The starting design is an 85-residue minibinder that lays a sheet of beta strands against a largely helical surface of its target, a DNA-binding helix-turn-helix domain-containing protein from Hoeflea.

Target sequence: MADKRSDAKDGATGARKAASDQLGDARKALPGLVRDSGLFDLDYDPSELARMNQIFEHLPDQTVFDLSARLRSVIAEKEPDFVAFSEVFGISPAERKLLESLVEGLTVVAHAERAGISVNTARTHMRRLLEKTGSGGQLDLIRKVHATA

Starting design: SSDIKYYDEKQKEYAEEVEKIVEKYGLKLYSVDILSENDKSLRFLILVYDKEGRTELGIIDLKKGKLKIQDSEDKGTIKEIDINN

Structure prediction before any mutation:
Amino acid sequence: MADKRSDAKDGATGARKAASDQLGDARKALPGLVRDSGLFDLDYDPSELARMNQIFEHLPDQTVFDLSARLRSVIAEKEPDFVAFSEVFGISPAERKLLESLVEGLTVVAHAERAGISVNTARTHMRRLLEKTGSGGQLDLIRKVHATA
Amino acid sequence: SSDIKYYDEKQKEYAEEVEKIVEKYGLKLYSVDILSENDKSLRFLILVYDKEGRTELGIIDLKKGKLKIQDSEDKGTIKEIDINN
Repeated sequence: MADKRSDAKDGATGARKAASDQLGDARKALPGLVRDSGLFDLDYDPSELARMNQIFEHLPDQTVFDLSARLRSVIAEKEPDFVAFSEVFGISPAERKLLESLVEGLTVVAHAERAGISVNTARTHMRRLLEKTGSGGQLDLIRKVHATA
Repeated sequence: SSDIKYYDEKQKEYAEEVEKIVEKYGLKLYSVDILSENDKSLRFLILVYDKEGRTELGIIDLKKGKLKIQDSEDKGTIKEIDINN
């Protein structure tokens, strides 16, 4: 019989390390999240980004998490999170490009033309998108991707 | 880690002005830190508490008279407010 004690220990240690890495990743991501949220003017000065990094290094941990979550929420309201959706459903980069085109309102044929691929290839990407997401059709797929936003 | 200090003597001078401005919009100022200063711009990174007690990040420019902050009433938007008198 397998020794579950060893598995439990490894899992607990991994969870603590993942939480520590997650906090460090959240701090490093904050300046980019602020930029992407639209809080700053479009001609943003790189020296302000450096100053912002200095400020963020001294924020309390809970403030970092709260700000990260709120900024991600602002960004998500602007457009679907195609990367997160793709990770959840195992969608390939080529399939994601088709998904992005569909959200823009392009047909599969129009996507094939824009992407420089055959219509058959684009239809294969569509079939795999529907299979991977458990979607009954294009409209169901579009609804699912917007629900993750 | 030590107590968080987001202002110096110059920022303290401006803190009262910034506090009055954000209070007009139902926000309570938590901290203010200078981000940049030049002839056309005086920009601060601010932290405020919204009506629900959540910490929100904002940018205020006292020379240009602009405040950018997440709209507590419409979570998906950034509100840009003209804070001119």

The binder's first two strands cover the target's Glu48, Arg51, Met52 and Ile55, the third crosses Phe40, Leu67 and Arg70, and the next two reach Leu39 and Val74. All structures here are computed, and every statement about binding is a prediction from a modeled interface, not a measurement. Each round edits binder residues in the parent sequence, the best design up to that point.

Round 1 changes isoleucine 34 to aspartate, arginine 43 to histidine and isoleucine 59 to methionine. Ile34 has a backbone hydrogen bond with target Arg51, Arg43 forms a salt bridge with target Glu48, and Ile59 rests on target Phe40. The combination is expected to reduce affinity sharply. No reliable pose emerges, so blame cannot be assigned, although a mostly neutral histidine is a poor substitute in a salt bridge.

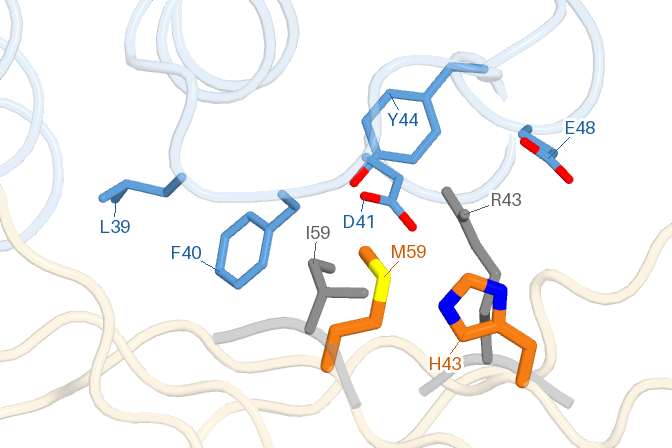
Isoleucine 59 to methionine and arginine 43 to histidine near target Phe40 and Glu48, with old side chains gray, new ones orange and target residues blue. The close-ups each come from a single predicted structure, whose polar contacts are dashed; the description keeps to bonds found in a majority of the models.

Round 2 changes arginine 43 to tyrosine, leucine 47 to phenylalanine and lysine 68 to asparagine. On the target, Arg43 pairs with Glu48, Leu47 touches Leu67, and Lys68 lies on Leu39 while pairing with Asp41. The variant badly underperforms in silico. It too lacks a credible placement, plausibly because two salt bridges are removed at once.

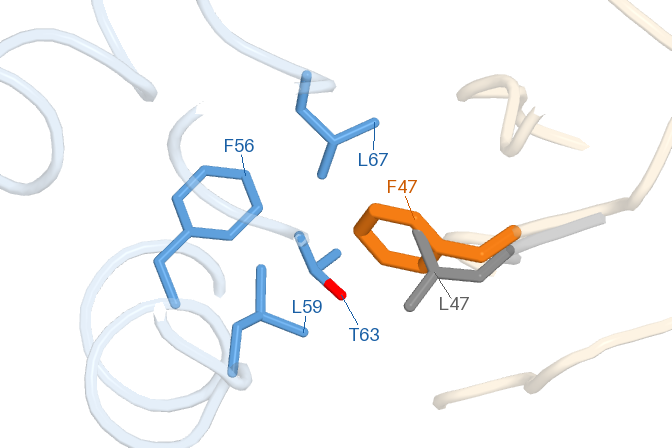
Leucine 47 to phenylalanine, overlaid on the parent's pose, near target Phe56, Leu59, Thr63 and Leu67.

In round 3, the edits are aspartate 33 to asparagine and glutamine 70 to isoleucine. Asp33 lies against target Ile55, while Gln70 hydrogen-bonds to target Arg70 and touches Val74. The pair is expected to enhance affinity and enters the parent sequence. Both nonpolar contacts persist, the hydrogen bond goes, and binder Asp8 gains a salt bridge with target Arg51. An uncharged amide beside isoleucine and a hydrocarbon beside valine are probably better matches, though their contributions cannot be separated.

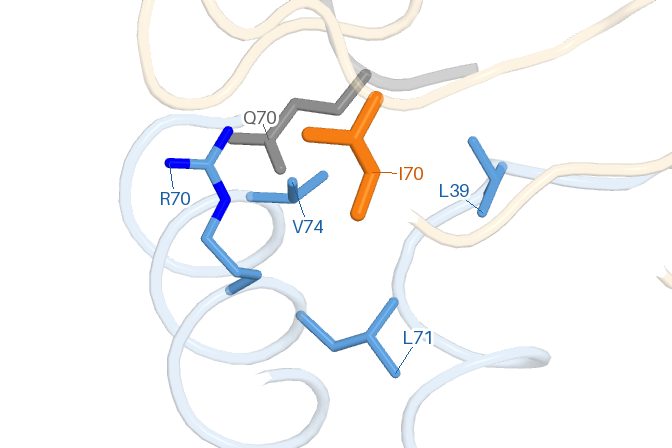
Glutamine 70 to isoleucine among target Leu39, Arg70, Leu71 and Val74.

Round 4 changes arginine 54 to tryptophan, isoleucine 59 to phenylalanine and isoleucine 78 to methionine. Arg54 sits near the similarly charged target Arg70, Ile59 meets target Phe40, and Ile78 covers target Leu39 and Val74. This is computed to be unfavorable. Trp54 finds no lasting partner, Phe59 stays on Phe40, and Met78 keeps only Leu39. Binder Ile70 also leaves Val74, so poorer coverage of that patch may contribute.

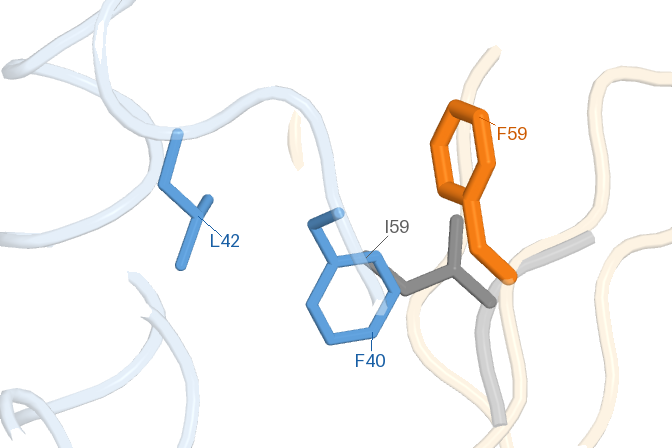
Isoleucine 59 to phenylalanine beside target Phe40 and Leu42.

Round 5 brings leucine 35 to phenylalanine, leucine 47 to isoleucine and isoleucine 78 to serine. On the target, Leu35 contacts Glu48, Arg51 and Met52, Leu47 contacts Leu67, and Ile78 contacts Leu39 and Val74. The variant outperforms the parent sequence in silico and replaces it. Phe35 additionally reaches target Leu42, Ile47 moves to target Leu59 and Thr63, and Ser78 hydrogen-bonds to the backbone of target Leu39. Binder Tyr30 also engages the target, while Ser36 releases Glu48. The gain may reflect better seating of the sheet as a whole.

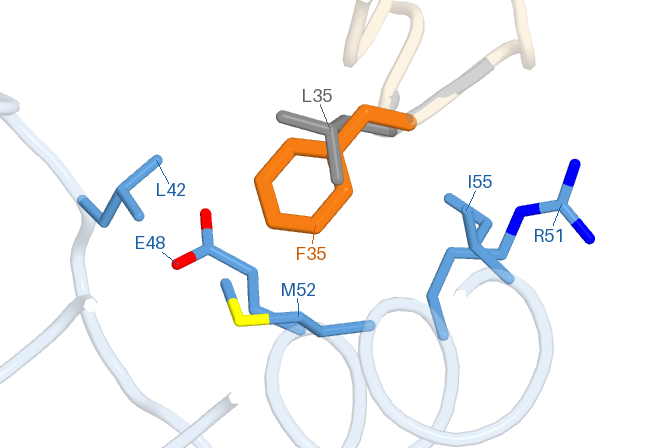
Leucine 35 to phenylalanine near target Leu42, Glu48, Arg51 and Met52, with the earlier binder overlaid on the new pose.

Round 6 changes tyrosine 7 to asparagine, tyrosine 30 to phenylalanine and threonine 55 to aspartate. Tyr7 touches target Arg51 and His58, and Tyr30 lies on target Pro60 and Thr63, hydrogen-bonding to the latter. Thr55 sits against target Asp66 and Leu67 and hydrogen-bonds to the backbone of Gly105. A large reduction in affinity is expected. The binder shifts, Asn7 disengages, Phe30 retains only Pro60, and contacts with target Thr107 and Arg114 vanish. Asp55 now faces target Asp66, a likely source of repulsion.

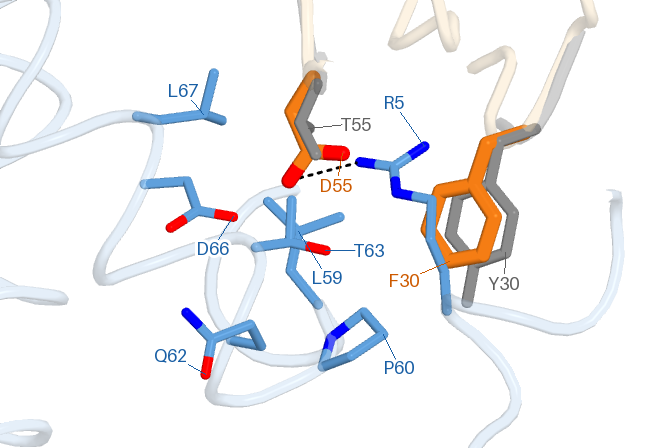
Threonine 55 to aspartate and tyrosine 30 to phenylalanine near target Pro60, Thr63 and Asp66, with the earlier binder overlaid on the new pose.

Round 7 changes serine 31 to isoleucine, leucine 57 to arginine and serine 78 to asparagine. Ser31 grazes target Leu59, Leu57 nestles among target Val34, Phe40 and Leu67, and Ser78 bonds to the backbone of target Leu39. The set is computed to be strongly unfavorable. No dependable complex is obtained, and placing a charge in the hydrophobic site of Leu57 is a plausible cause.

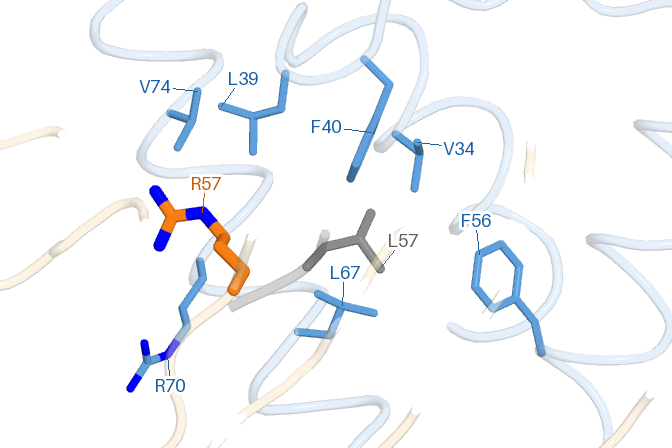
Leucine 57 to arginine among target Val34, Phe40, Phe56 and Leu67.

Round 8 pairs phenylalanine 35 to tryptophan with leucine 45 to isoleucine. Phe35 spans target Leu42, Glu48, Arg51 and Met52, and Leu45 covers target Ile55 and Phe56. In silico, the variant underperforms by a wide margin. Trp35 keeps the same neighbors, but Ile45 loses Phe56, binder Tyr30 leaves target Thr63, and binder Lys68 loses its salt bridge. The larger ring or the altered branching may disturb how the sheet sits.

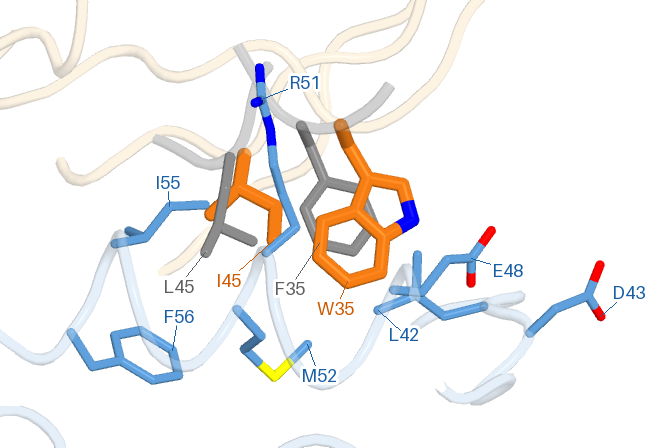
Phenylalanine 35 to tryptophan and leucine 45 to isoleucine near target Leu42, Met52, Ile55 and Phe56.

Round 9 changes isoleucine 34 to methionine and leucine 57 to methionine. The former has a backbone hydrogen bond with target Arg51, and the latter fills the site between target Val34, Phe40 and Leu67. The edits are expected to reduce affinity. Met34 only brushes Arg51, and although Met57 adds target Phe56, the backbone bond between binder Gly53 and target Thr107 disappears. A flexible methionine may hold the third strand less firmly than leucine.

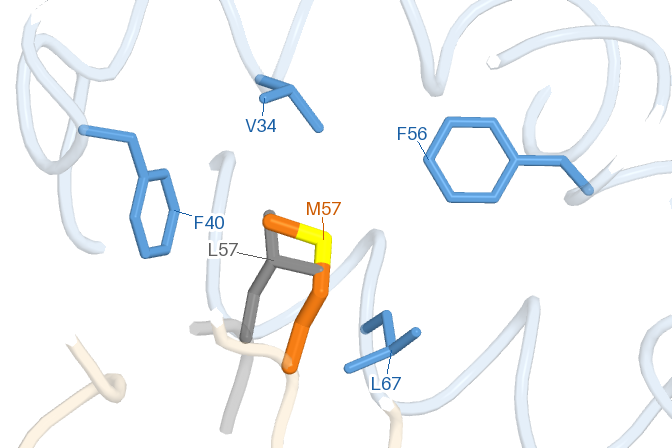
Leucine 57 to methionine among target Val34, Phe40, Phe56 and Leu67.

In round 10, the edits are tyrosine 30 to glycine, isoleucine 59 to leucine and aspartate 74 to lysine. Tyr30 contacts target Pro60 and Thr63, Ile59 touches target Phe40, and Asp74, in a loop, has no persistent partner. The result is computed to be favorable and becomes the parent sequence. Leu59 reaches target Leu42 as well as Phe40, perhaps because its branching suits the patch. Neither Gly30 nor Lys74 holds a contact, so the tyrosine appears dispensable here, and contacts explain the gain only partly.

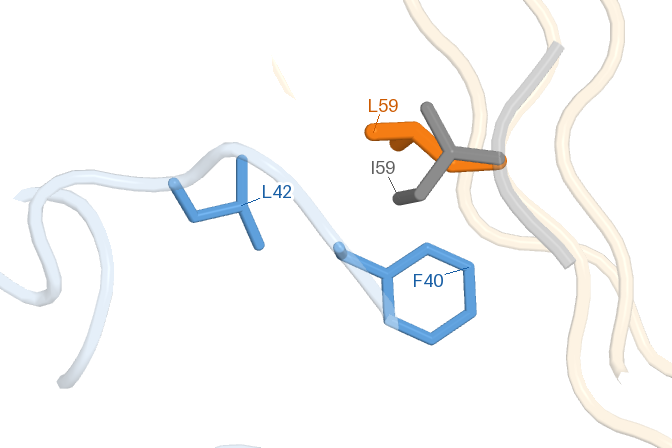
Isoleucine 59 to leucine beside target Phe40 and Leu42.

Round 11 changes phenylalanine 35 to glutamate, glutamate 52 to leucine and threonine 55 to histidine. Phe35 occupies its site by target Met52, Glu52 pairs with target Arg114, and Thr55 meets target Asp66, Leu67 and Gly105. Affinity is expected to fall steeply. The variant has no trustworthy pose, and any edit could be responsible, since they put a charge near target Glu48, remove a salt bridge and enlarge a closely engaged residue.

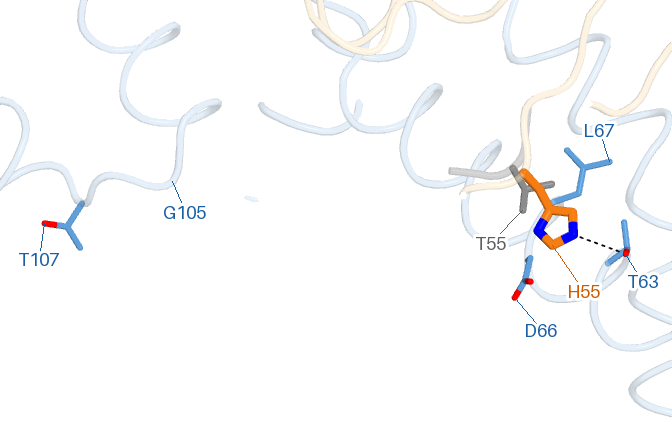
Threonine 55 to histidine near target Thr63, Asp66, Leu67, Gly105 and Thr107.

Round 12 changes tyrosine 7 to phenylalanine, serine 31 to alanine and arginine 54 to isoleucine. Tyr7 now has no stable contact, and Ser31 skims target Leu59. Arg54, though near target Arg70 and Arg114, lies on target Glu104 and Leu106 and forms a salt bridge with Glu104. The variant underperforms heavily in silico. Phe7 and Ala31 both reach target Ile55, but Ile54 disengages and neighboring binder residues release target Thr107 and Arg114. The new packing apparently cannot offset the loss of this edge.

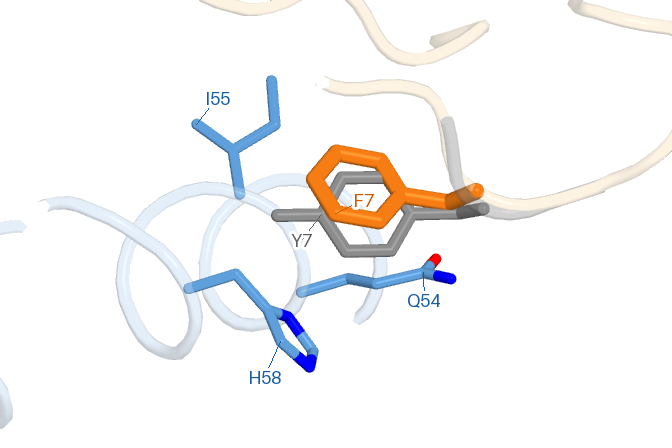
Tyrosine 7 to phenylalanine near target Gln54, Ile55 and His58, with the earlier binder overlaid on the new pose.

Round 13 tests arginine 43 to methionine, glutamate 56 to aspartate and glycine 76 to leucine. Arg43 pairs with target Glu48, Glu56 both lies on and pairs with target Arg70, and Gly76 lightly touches target Ser37, Leu39 and Val74. The computed effect is unfavorable. Asp56 preserves its salt bridge, but Met43 merely grazes target Leu42, Leu76 finds no partner, and the links to target Thr107 and Arg114 lapse. Losing the Glu48 pairing probably contributes.

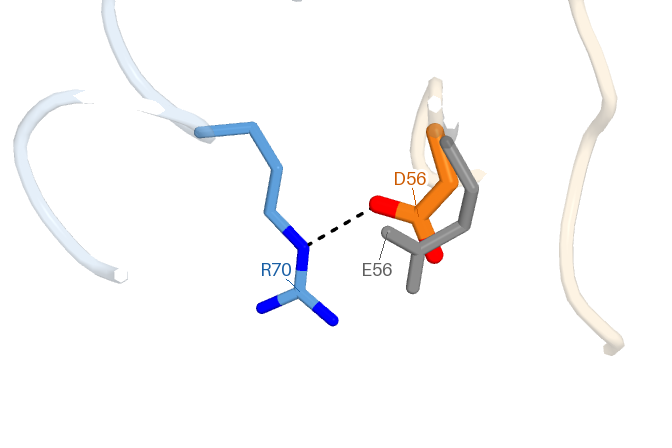
Glutamate 56 to aspartate beside target Arg70.

Round 14 changes threonine 55 to leucine, glutamate 56 to aspartate and glycine 58 to alanine. Thr55 engages target Asp66, Leu67 and Gly105, Glu56 pairs with target Arg70, and Gly58 just reaches target Phe40. These edits are expected to lower affinity. Asp56 keeps its contacts and Ala58 brushes target Leu39. Leu55 loses Asp66 and one hydrogen bond to Gly105, while the binder releases target Thr107, suggesting that threonine's small size and hydroxyl help secure this edge.

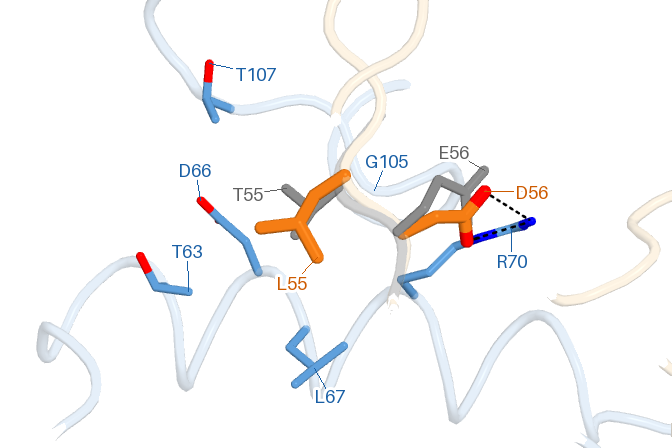
Threonine 55 to leucine and glutamate 56 to aspartate near target Asp66, Leu67, Arg70 and Gly105.

Round 15 changes asparagine 33 to aspartate, leucine 57 to threonine and glycine 76 to alanine. Asn33 lies on target Ile55, Leu57 sits among target Val34, Phe40 and Leu67, and Gly76 skirts target Leu39. The combination is computed to be highly unfavorable. No convincing pose is found. Since the starting design docks with Asp33, a threonine too short and polar for the Leu57 site is a likelier suspect.

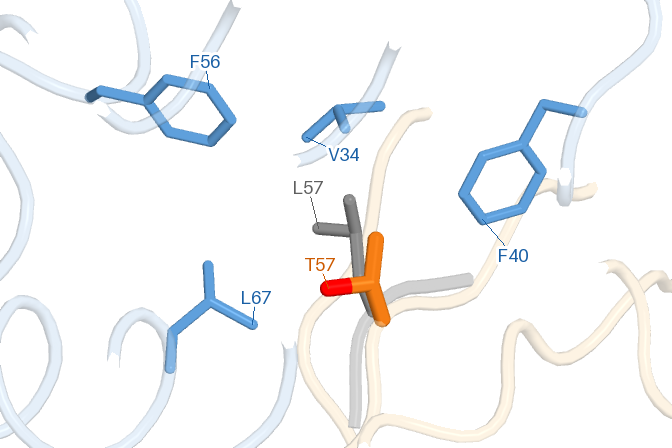
Leucine 57 to threonine, overlaid on the parent's pose, among target Val34, Phe40, Phe56 and Leu67.

Round 16 combines isoleucine 34 to methionine with phenylalanine 35 to tyrosine. Ile34 now only grazes target Arg51 and Ile55, while Phe35 touches target Leu42, Glu48, Arg51 and Met52. Affinity is expected to remain about the same, and the parent sequence stays. Tyr35 gives up Leu42, but Met34 makes a backbone hydrogen bond with Arg51 and binder Ser36 bonds to Glu48, which may compensate. This tolerance of Met34 points tentatively to Met57 as the liability in round 9.

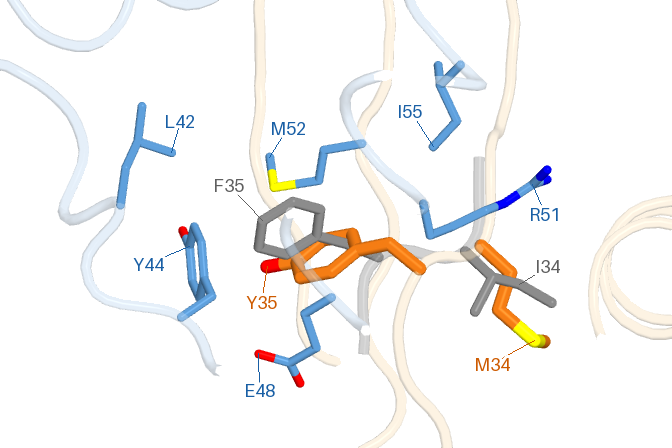
Phenylalanine 35 to tyrosine and isoleucine 34 to methionine near target Leu42, Glu48, Arg51 and Met52.

Round 17 changes phenylalanine 35 to leucine, glutamate 56 to aspartate and serine 78 to threonine. Phe35 holds the same site, Glu56 pairs with target Arg70, and Ser78 bonds to the backbone of target Leu39. The variant performs on a par with the parent sequence in silico and is not adopted. Leu35 loses target Leu42 and Thr78 lacks the hydrogen bond, but Asp56 keeps its salt bridge and binder Ser36 regains target Glu48. Phe35 thus seems inessential, and Asp56 is unlikely to explain rounds 13 and 14 alone.

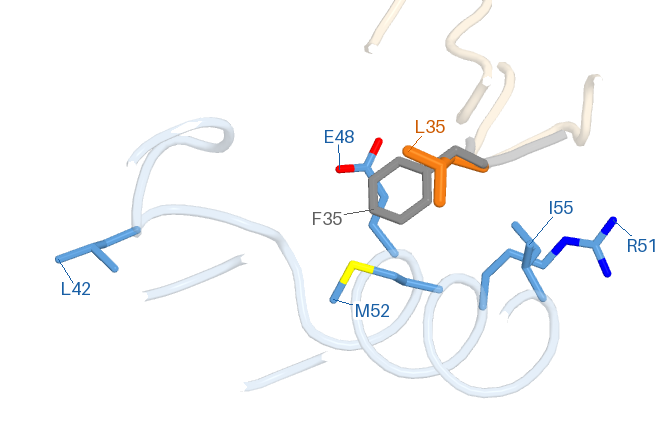
Phenylalanine 35 to leucine near target Leu42, Glu48, Arg51, Met52 and Ile55.

The best design overall comes from round 10 and carries the edits of rounds 3, 5 and 10. Its interface is modeled with confidence, and it far outperforms the starting design in silico.

Final design: SSDIKYYDEKQKEYAEEVEKIVEKYGLKLGSVNIFSENDKSLRFLIIVYDKEGRTELGLIDLKKGKLKIIDSEKKGTSKEIDINN

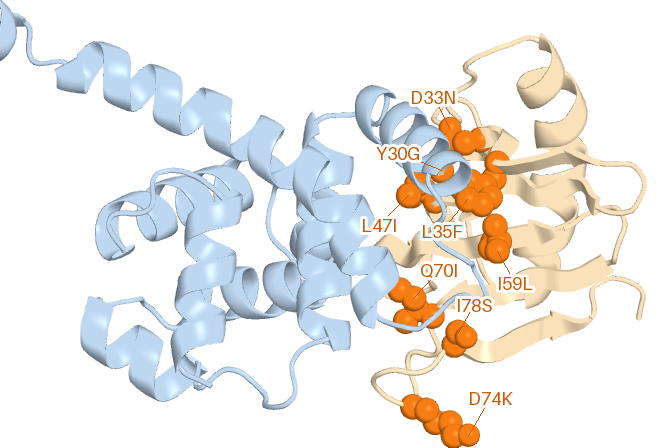
The final complex, with the target pale blue, the binder pale orange and side chains that differ from the start shown as orange spheres.

The predictions favor a sheet with a well-fitted hydrophobic center, although the grouped edits make each preference an inference. Binder Leu57 sits among target Val34, Phe40 and Leu67, flanked by Leu59 on target Phe40 and Leu42, Leu45 on target Ile55, Ile47 on target Leu59 and Thr63, and Ile70 on target Val74. Binder position 35 accepts leucine, phenylalanine or tyrosine against target Met52, and a neutral residue at 33 appears to suit target Ile55.

Around this center, the favored designs pair binder Arg43 with target Glu48, Glu52 with target Arg114, Arg54 with target Glu104, and either acidic residue at 56 with target Arg70. Binder Gly53 and Thr55 hydrogen-bond to the target backbone at Thr107 and Gly105, and Ser78 does so at Leu39. The predictions argue against replacing Leu57 with a charged, polar or more flexible residue, putting tryptophan or glutamate at 35, placing an acid or a bulky side chain at 55, and giving up either arginine at 43 or 54.